Designing a nanobody against a DUF4157 domain-containing protein from Tannerella

The starting design is a nanobody of 126 residues that has no reliably predicted way of sitting on its target, a DUF4157 domain-containing protein from Tannerella. All structures and outcomes here are computed rather than measured, with the effect of each substitution inferred from the modelled interface.

Target sequence, possibly a single domain of the protein: MEPFEDMKVIYNRLVPFRGFTAINLMGVVFARVEYRPLSATILRHEAIHTAQMKETAFLGFYLIYISEWLWGLLRRQSSLAAYRAIRFEREAYRYMADPSYLTRRHPYAWASMSQ

Starting design: QVQLVESGGGLVQPGGSLRLSCAASGFTFDGENIVETGWFRQAPGQGLEAVAAIDKGGGGTYYADSVKGRFTISRDNSKNTLYLQMNSLRAEDTAVYYCAAVEDDPDRIGRFNYYWGQGTLVTVSS

Structure prediction before any mutation:
């Protein structure tokens, strides 16, 4: 049932840096060993990012992501506020607790997220 | 101070039932930043395994394939208590069971905090 069941998760002590739980790199989730095993809600959060990456040709995801984060900083938002305002992150946080979301998600769902 | 305290473990014969409880203090299971709560277990010589989880709103549940149909997770927000009803217990269910809560850290980018109980031993043996 959960679309993230085939998502690759690599538990390690290097990536991401301490203070972060996990990072999605090109559809592969790297998580620190102290968070093993990642909860279903966290896995779904990252699986939403994988869907966003696939529909933006992966490189497009990172370019849009960084651009929106920098835009928030230029508007004098804190680093945390700018992060939460990124449309990719707004989609992920809004739907990470919904077990049915990935099966009903439409392409480019993040594009309609407003601040 | 955040604290999770498990209870209800013990010795039970195969086929029997137990109900585990986990009382939380210092936070509420339906708190704004709590995204999931659940049960993990560690059998002797094994790694930590996720057993069951329930989301913040109570609508989404997860069960490991090995316990589906036998275990039921539930939460009583008025008592700030998480439960695991374990039926049709098998020797393979012998483990230390841990209650856990997952918090989206309100002050850090990309961090989820895990809060753990001290565990309660469940032994399934004839």
């Amino acid at each position: 049932m959960e679309p993230f069941e085939d998502m690759k998760v690599i538990y390690n002590r290097l990536v991401p840096f301490r203070g972060f739980t996990a990072i999605n790199l090109m559809g592969v989730v790297f998580a620190r060993v102290e968070y093993r095993p990642l909860s279903a809600t966290i896995l779904r959060h990252e699986a939403i990012h994988t869907a966003q990456m696939k529909e933006t040709a992966f490189l497009g995801f990172y370019l849009i992501y960084i651009s929106e984060w920098l835009w928030g900083l230029l508007r004098r938002q804190s680093s945390l506020a700018a992060y939460r305002a990124i449309r990719f992150e707004r989609e992920a946080y809004r739907y990470m607790a919904d077990p049915s979301y990935l099966t009903r998600r439409h392409p480019y769902a993040w594009a309609s997220m407003s601040q | 101070q955040v604290q999770l305290v498990e209870s209800g473990g013990g010795l039970v014969q195969p086929g029997g039932s137990l109900r585990l409880s986990c009382a939380a203090s210092g936070f509420t299971f339906d708190g704004e930043n709590i995204v999931e709560t659940g049960w993990f277990r560690q059998a002797p010589g094994q790694g930590l395994e996720a057993v069951a989880a329930i989301d913040k709103g109570g609508g989404g549940t997860y069960y490991a394939d090995s316990v589906k149909g036998r275990f039921t997770i539930s939460r009583d927000n008025s008592k700030n208590t998480l439960y695991l009803q374990m039926n049709s217990l098998r020797a393979e269910d012998t483990a230390v069971y841990y209650c856990a809560a997952v918090e989206d850290d309100p002050d850090r980018i990309g961090r989820f905090n895990y809060y753990w109980g001290q565990g309660t031993l469940v032994t399934v043996s004839s």

Numbering runs sequentially along each chain, without an antibody scheme. Every substitution is in the binder, whose variable loops are CDR1, CDR2 and CDR3. Each variant is made from the running best and compared with it.

Q: Is the variant with G to F at position 57 and V to I at position 102 predicted to bind worse than the starting design?

A: No, it's better, and it becomes the running best. A credible pose emerges, in which I102 in CDR3 grazes target S39 and I42, while F57 in CDR2 has no consistent partner. Such sparse contacts do not explain the gain, and neither substitution can be credited alone.

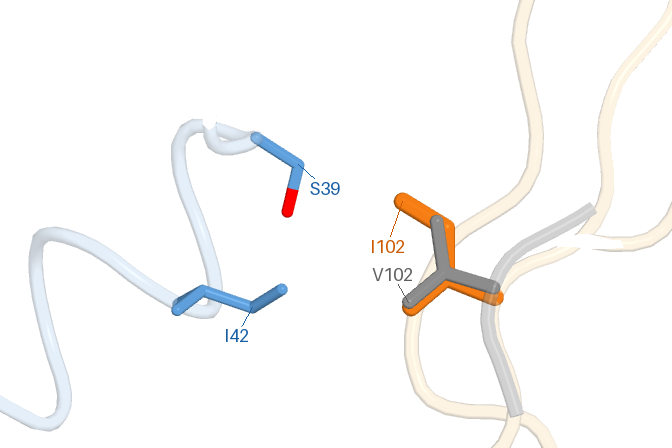
V to I at position 102 with target S39 and I42; close-ups show the old side chain in gray, the new one in orange and target residues in blue. The close-ups each come from a single predicted structure, whose polar contacts are dashed; some don't hold up in repeat predictions, and the text doesn't count them.

Q: Does D to M at position 107 undermine the running best's predicted binding?

A: Yes, severely, so D107 stays. This CDR3 aspartate only brushes target L80, yet with methionine the binder has no dependable pose. That faint contact hardly accounts for the loss; perhaps the short, charged side chain helps shape the loop.

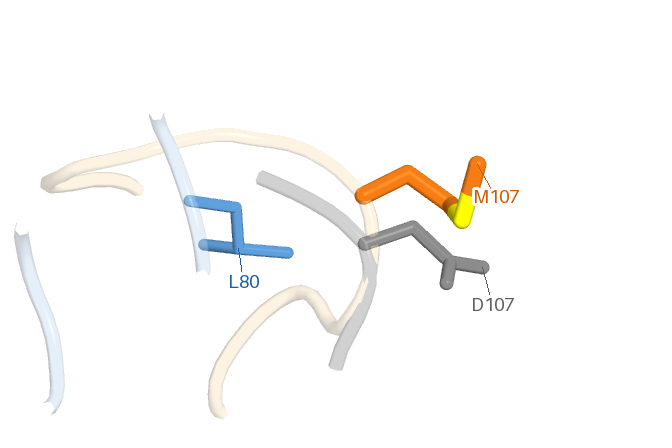
D to M at position 107, with target L80.

Q: Is K to L at position 56, together with R to E at position 108, harmful or helpful to the modelled complex?

A: Very harmful, and both are dropped. K56 in CDR2 has no regular contact, and R108 in CDR3 skims target L80 and R84. The variant cannot be placed reliably. Removing one positive charge and reversing another may upset the electrostatics, but the two effects cannot be separated.

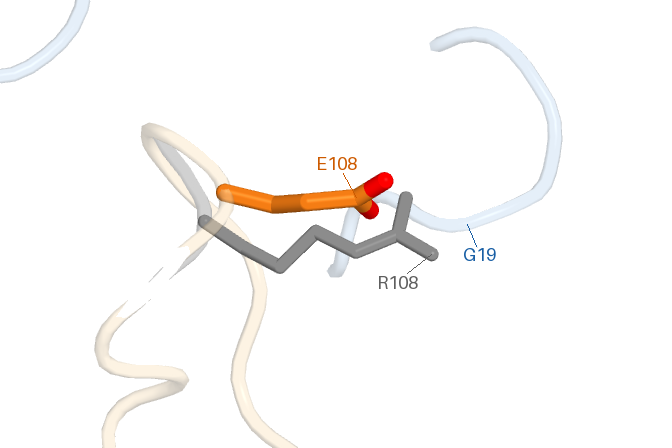
R to E at position 108, with target G19.

Q: Which direction does predicted binding move with D to W at position 104?

A: Sharply downward, so D104 stays. This CDR3 aspartate forms a salt bridge with target R84 and rests against target Y93. Tryptophan has no charge to pair with arginine and needs much more room, either of which could explain why the pose becomes uncertain.

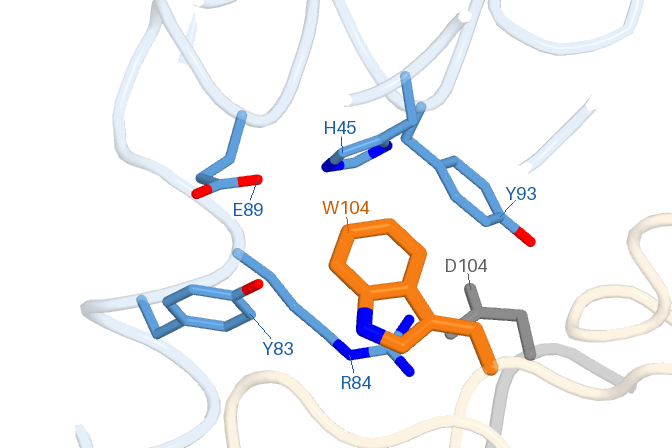
D to W at position 104, with target H45, Y83, R84, E89 and Y93.

Q: Is the variant with P to K at position 106 expected to bind worse than the running best?

A: No, it's better, and K106 is carried forward. The CDR3 proline lightly touches target L80, and lysine touches target L80 and R84 just as lightly. Nearby, binder I102 now packs against target S39. Releasing proline's backbone constraint may let the loop settle more closely.

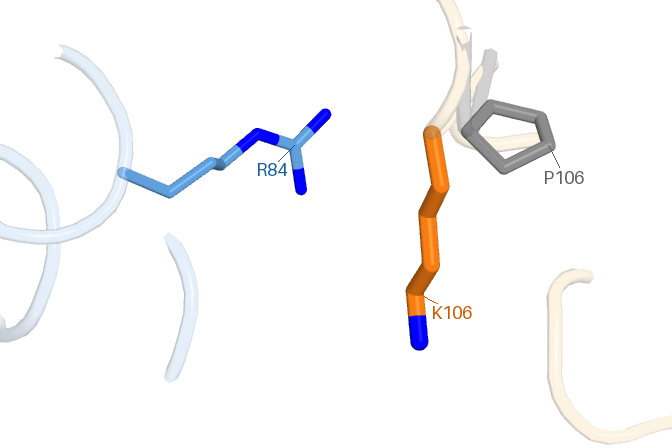
P to K at position 106, with target R84.

Q: Do I to Y at position 102 and R to N at position 111 undermine the modelled interface?

A: Yes, badly, and neither is kept. In the running best these CDR3 residues lie against the target, I102 on its S39 and R111 on its G19. The variant has no convincing pose. Tyrosine may crowd its site or asparagine may reach too short, but the pair leaves the cause open.

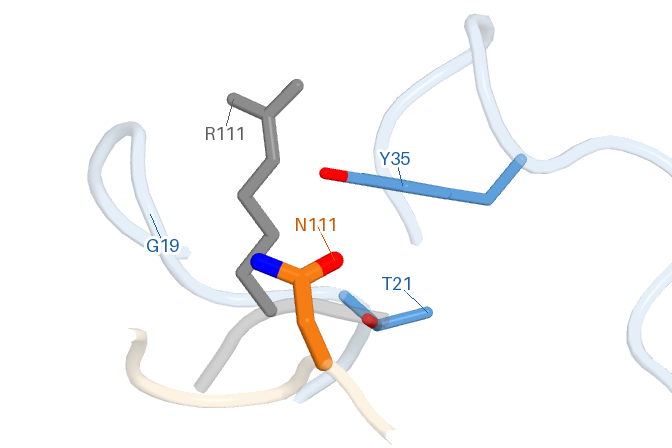
R to N at position 111, with target G19, T21 and Y35.

Q: Is V to Q at position 35, with I to W at position 109, harmful or helpful to the predicted complex?

A: Very harmful, and both are discarded. V35 in CDR1 packs against target T41 and M96, while I109 in CDR3 nestles among target F20, S79, L80 and Y83. With the substitutions, the binder's placement becomes unreliable. Both sites plausibly suit compact hydrophobic side chains, so glutamine's polarity or tryptophan's bulk could be responsible.

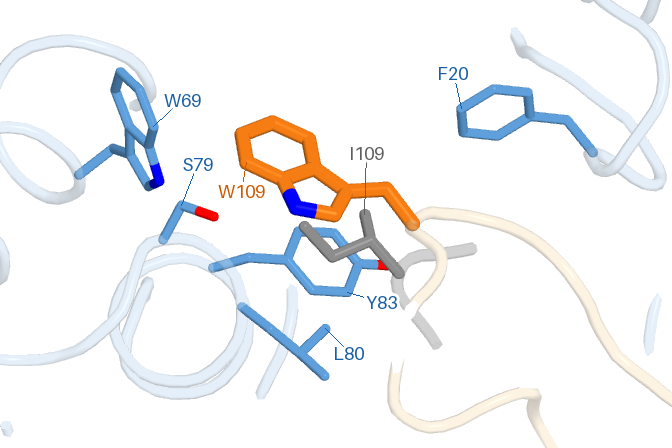
I to W at position 109, with target F20, W69, S79, L80 and Y83.

Q: Which direction does computed binding move with R to T at position 111?

A: Downward, so R111 stays. Arginine lies against target G19, whereas threonine makes a hydrogen bond to that residue's backbone. The new bond apparently does not make up for the lost reach or charge.

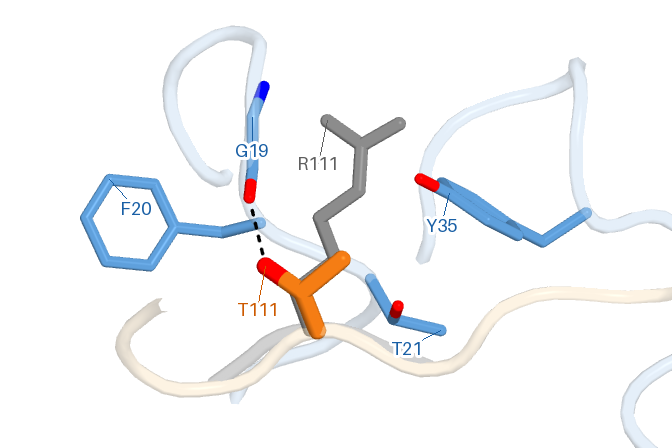
R to T at position 111, with target G19, F20, T21 and Y35.

Q: Is the variant with R to P at position 111 predicted to bind worse than the running best?

A: Yes, far worse, and it is dropped. Where arginine rests on target G19, proline leaves the binder without a trustworthy pose. Its ring restricts the backbone and removes an amide hydrogen, which may distort this stretch of CDR3.

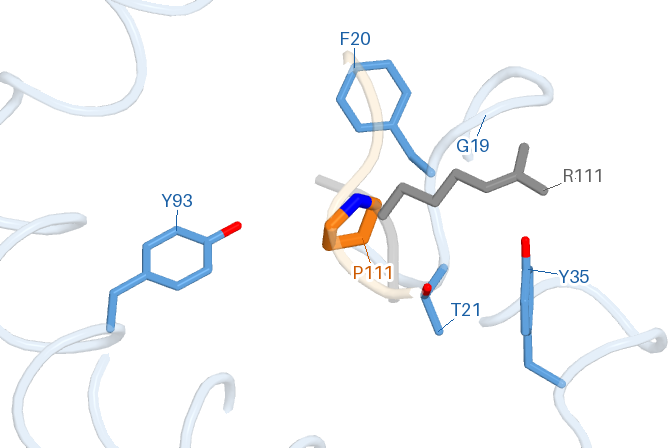
R to P at position 111, with target G19, F20, T21, Y35 and Y93.

Q: Does F to I at position 112 undermine the running best's predicted hold on the target?

A: Yes, severely, so F112 stays. This CDR3 ring sits among target T21, I42, Y93 and M96, and its backbone hydrogen-bonds to target T21. Isoleucine yields no reliable pose. Though also hydrophobic, it is smaller and branched, and probably cannot fill the space as a flat ring does.

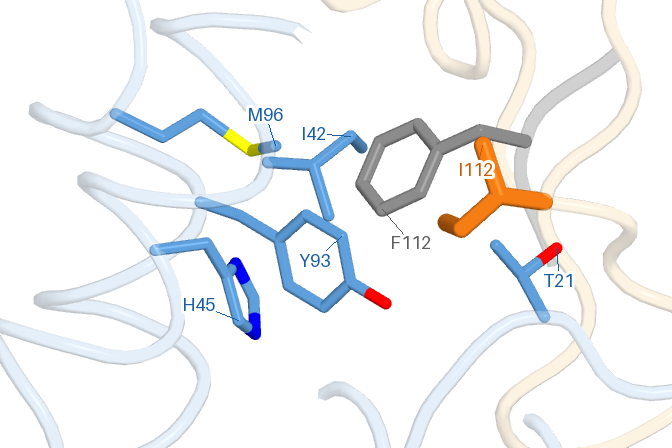
F to I at position 112, with target T21, I42, H45, Y93 and M96.

Q: Is D to F at position 55 harmful or helpful to the modelled complex?

A: Very helpful, and F55 joins the running best. The CDR2 aspartate only grazes target A97 and P99, whereas phenylalanine packs against both and against target A40. This nonpolar patch likely suits a ring better than a charge. Binder F57 also gains a backbone-to-backbone hydrogen bond with target A97, and binder D104 gains packing against target M96. In exchange, binder V35 loses its packing with target M96, as does binder Y62 with target A40.

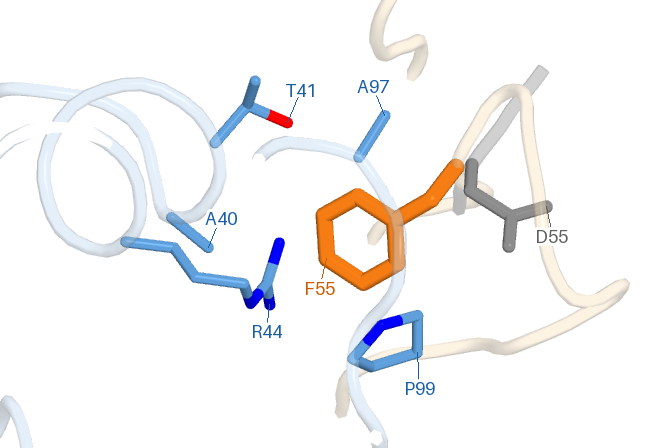
D to F at position 55, with target A40, T41, R44, A97 and P99.

Q: Which direction does predicted binding move with I to T at position 102 and I to L at position 109?

A: Steeply downward, so both isoleucines stay. Packing against target S39 fades to a light touch of S39 and I42 with threonine. Leucine retains target F20, L80 and Y83 but loses S79. Looser packing at either position may explain the drop, which comes despite a new hydrogen bond from binder E36 to the backbone of target A40.

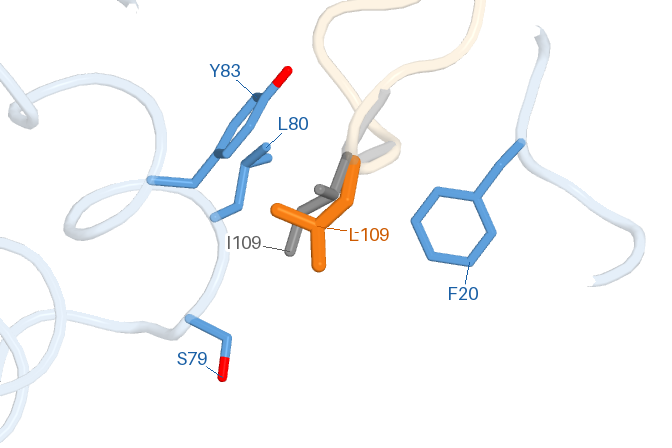
I to L at position 109, with target F20, S79, L80 and Y83.

Q: Is the variant with F to K at position 57 and R to M at position 108 expected to bind worse than the running best?

A: No, they're comparable, and the running best is unchanged. Lysine gives up the packing and backbone hydrogen bond that F57 makes with target A97. Methionine skims target L80 and R84 much as arginine does. Neither original side chain seems essential, unless the two effects cancel.

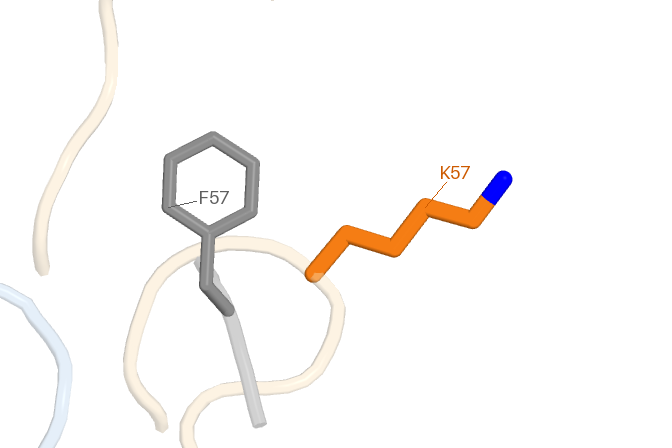
F to K at position 57, with the old binder laid onto the new pose and no target residue near enough to draw.

Q: Does R to Y at position 111 undermine the running best's predicted binding?

A: Yes, it does, so R111 stays. By now the arginine only brushes target G19, T21 and Y35, while tyrosine packs against target G19, F20 and Y35. The closer contact does not explain the decline, which suggests that arginine's charge or flexibility matters.

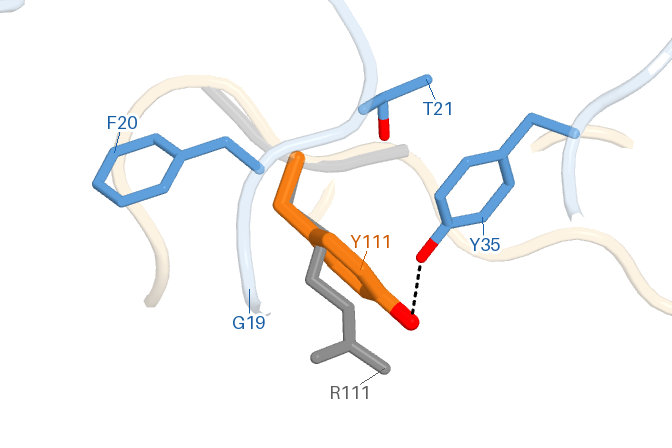
R to Y at position 111, with target G19, F20, T21 and Y35.

Q: Is D to Y at position 104, with R to T at position 111, harmful or helpful to the computed complex?

A: Very harmful, and neither is kept. Y104 packs against target R84, Y93 and M96, but replaces the salt bridge to R84 with a hydrogen bond. T111 again bonds to the backbone of target G19. Threonine alone costs less in an earlier design, so losing the charge pair probably adds to the damage.

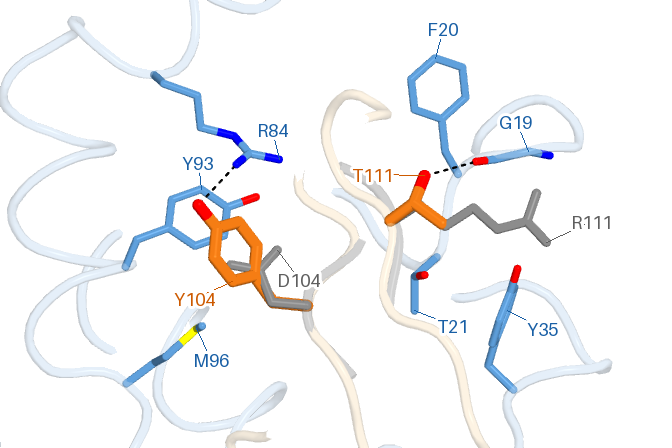
D to Y at position 104 and R to T at position 111, with target G19, F20, T21, Y35, R84, Y93 and M96.

Q: Which direction does predicted binding move with F to Y at position 112?

A: Far downward, so F112 stays. Tyrosine still packs against target T21, I42 and M96, but loses target Y93 and the backbone hydrogen bond to target T21. Binder R111 gains packing with target G19 and a hydrogen bond to its backbone, without rescuing the variant. The added hydroxyl likely fits poorly in this largely hydrophobic site.

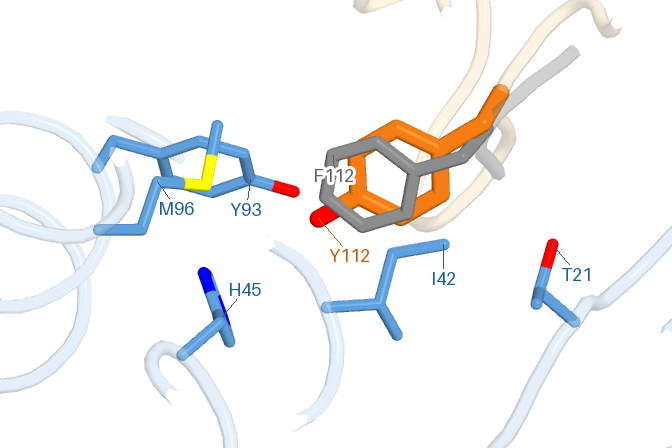
F to Y at position 112, with target T21, I42, H45, Y93 and M96.

Q: Is the variant with G to D at position 31 and T to R at position 61 predicted to bind worse than the running best?

A: No, it's better, and both are carried forward. Neither position 31 in CDR1 nor position 61 in CDR2 consistently meets the target, before or after. Binder E36 gains a hydrogen bond to the backbone of target A40, so the benefit may be indirect, and it cannot be assigned to either substitution.

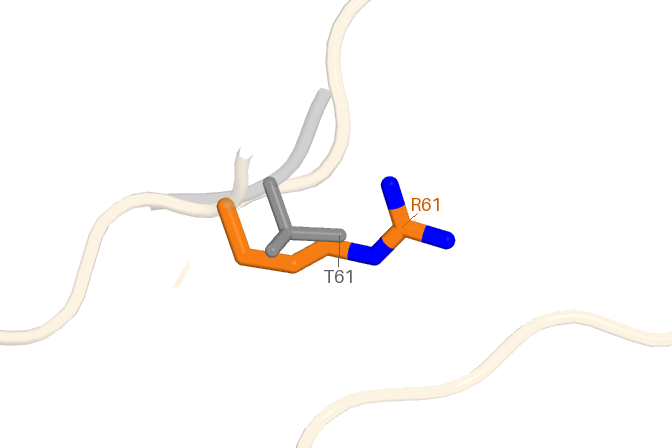
T to R at position 61, with no target residue near enough to draw.

Q: Does E to H at position 36 undermine the modelled interface?

A: Yes, severely, so E36 stays. This CDR1 glutamate hydrogen-bonds to target S39 and T41 and to the backbone of target A40 and T41, while also packing against T41. With histidine there is no dependable pose. A carboxylate can accept several hydrogen bonds at once, an arrangement that histidine's ring probably cannot reproduce.

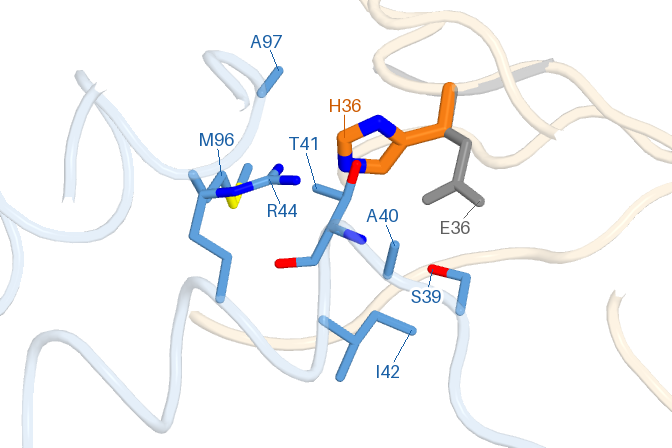
E to H at position 36, with the variant laid onto the earlier design's pose beside target S39, A40, T41, I42, R44, M96 and A97.

The overall best design carries G to D at position 31, D to F at position 55, G to F at position 57, T to R at position 61, V to I at position 102 and P to K at position 106. It is predicted to bind far better than the starting design, with a confidently modelled interface.

Final design: QVQLVESGGGLVQPGGSLRLSCAASGFTFDDENIVETGWFRQAPGQGLEAVAAIFKFGGGRYYADSVKGRFTISRDNSKNTLYLQMNSLRAEDTAVYYCAAIEDDKDRIGRFNYYWGQGTLVTVSS

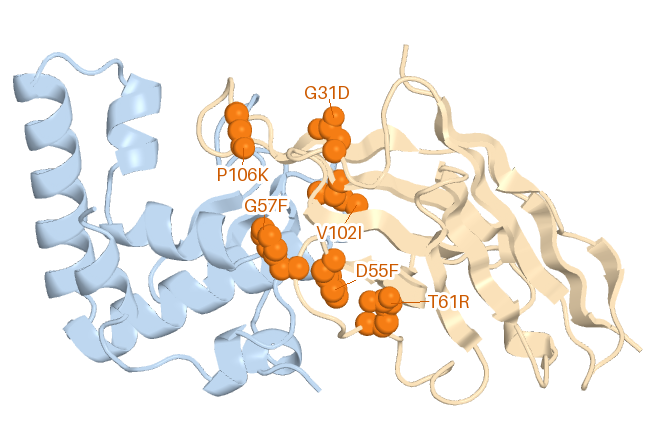
The whole final complex, with the target in pale blue, the binder in pale orange and the side chains that differ from the start as orange spheres.

Against this target, the predictions favor closely fitted hydrophobic side chains alongside well-placed acidic ones. The binder's hydrophobic anchors appear to be phenylalanine at 55, against target A40, A97 and P99, and phenylalanine at 112, among target T21, I42, Y93 and M96. Glutamate at 36 supplies hydrogen bonds to target S39 through T41, and aspartate at 104 pairs with target R84. Arginine at 111 beats every replacement tried, and lysine at 106 beats proline. Isoleucines at 102 and 109 also seem favored, though that evidence comes only from paired substitutions. Binder F40 and L48 against target P37, G110 bonded to target T21, and Y114 against target Y35 and I42 also line the interface, but remain untested.

The predictions argue against removing either acidic anchor, returning aspartate to the nonpolar patch at 55, placing methionine at 107 or proline at 111, and even making a mild substitution at 112. They give no support to adding bulk just to gain contact, since tyrosine at 111 packs more closely and still fares worse.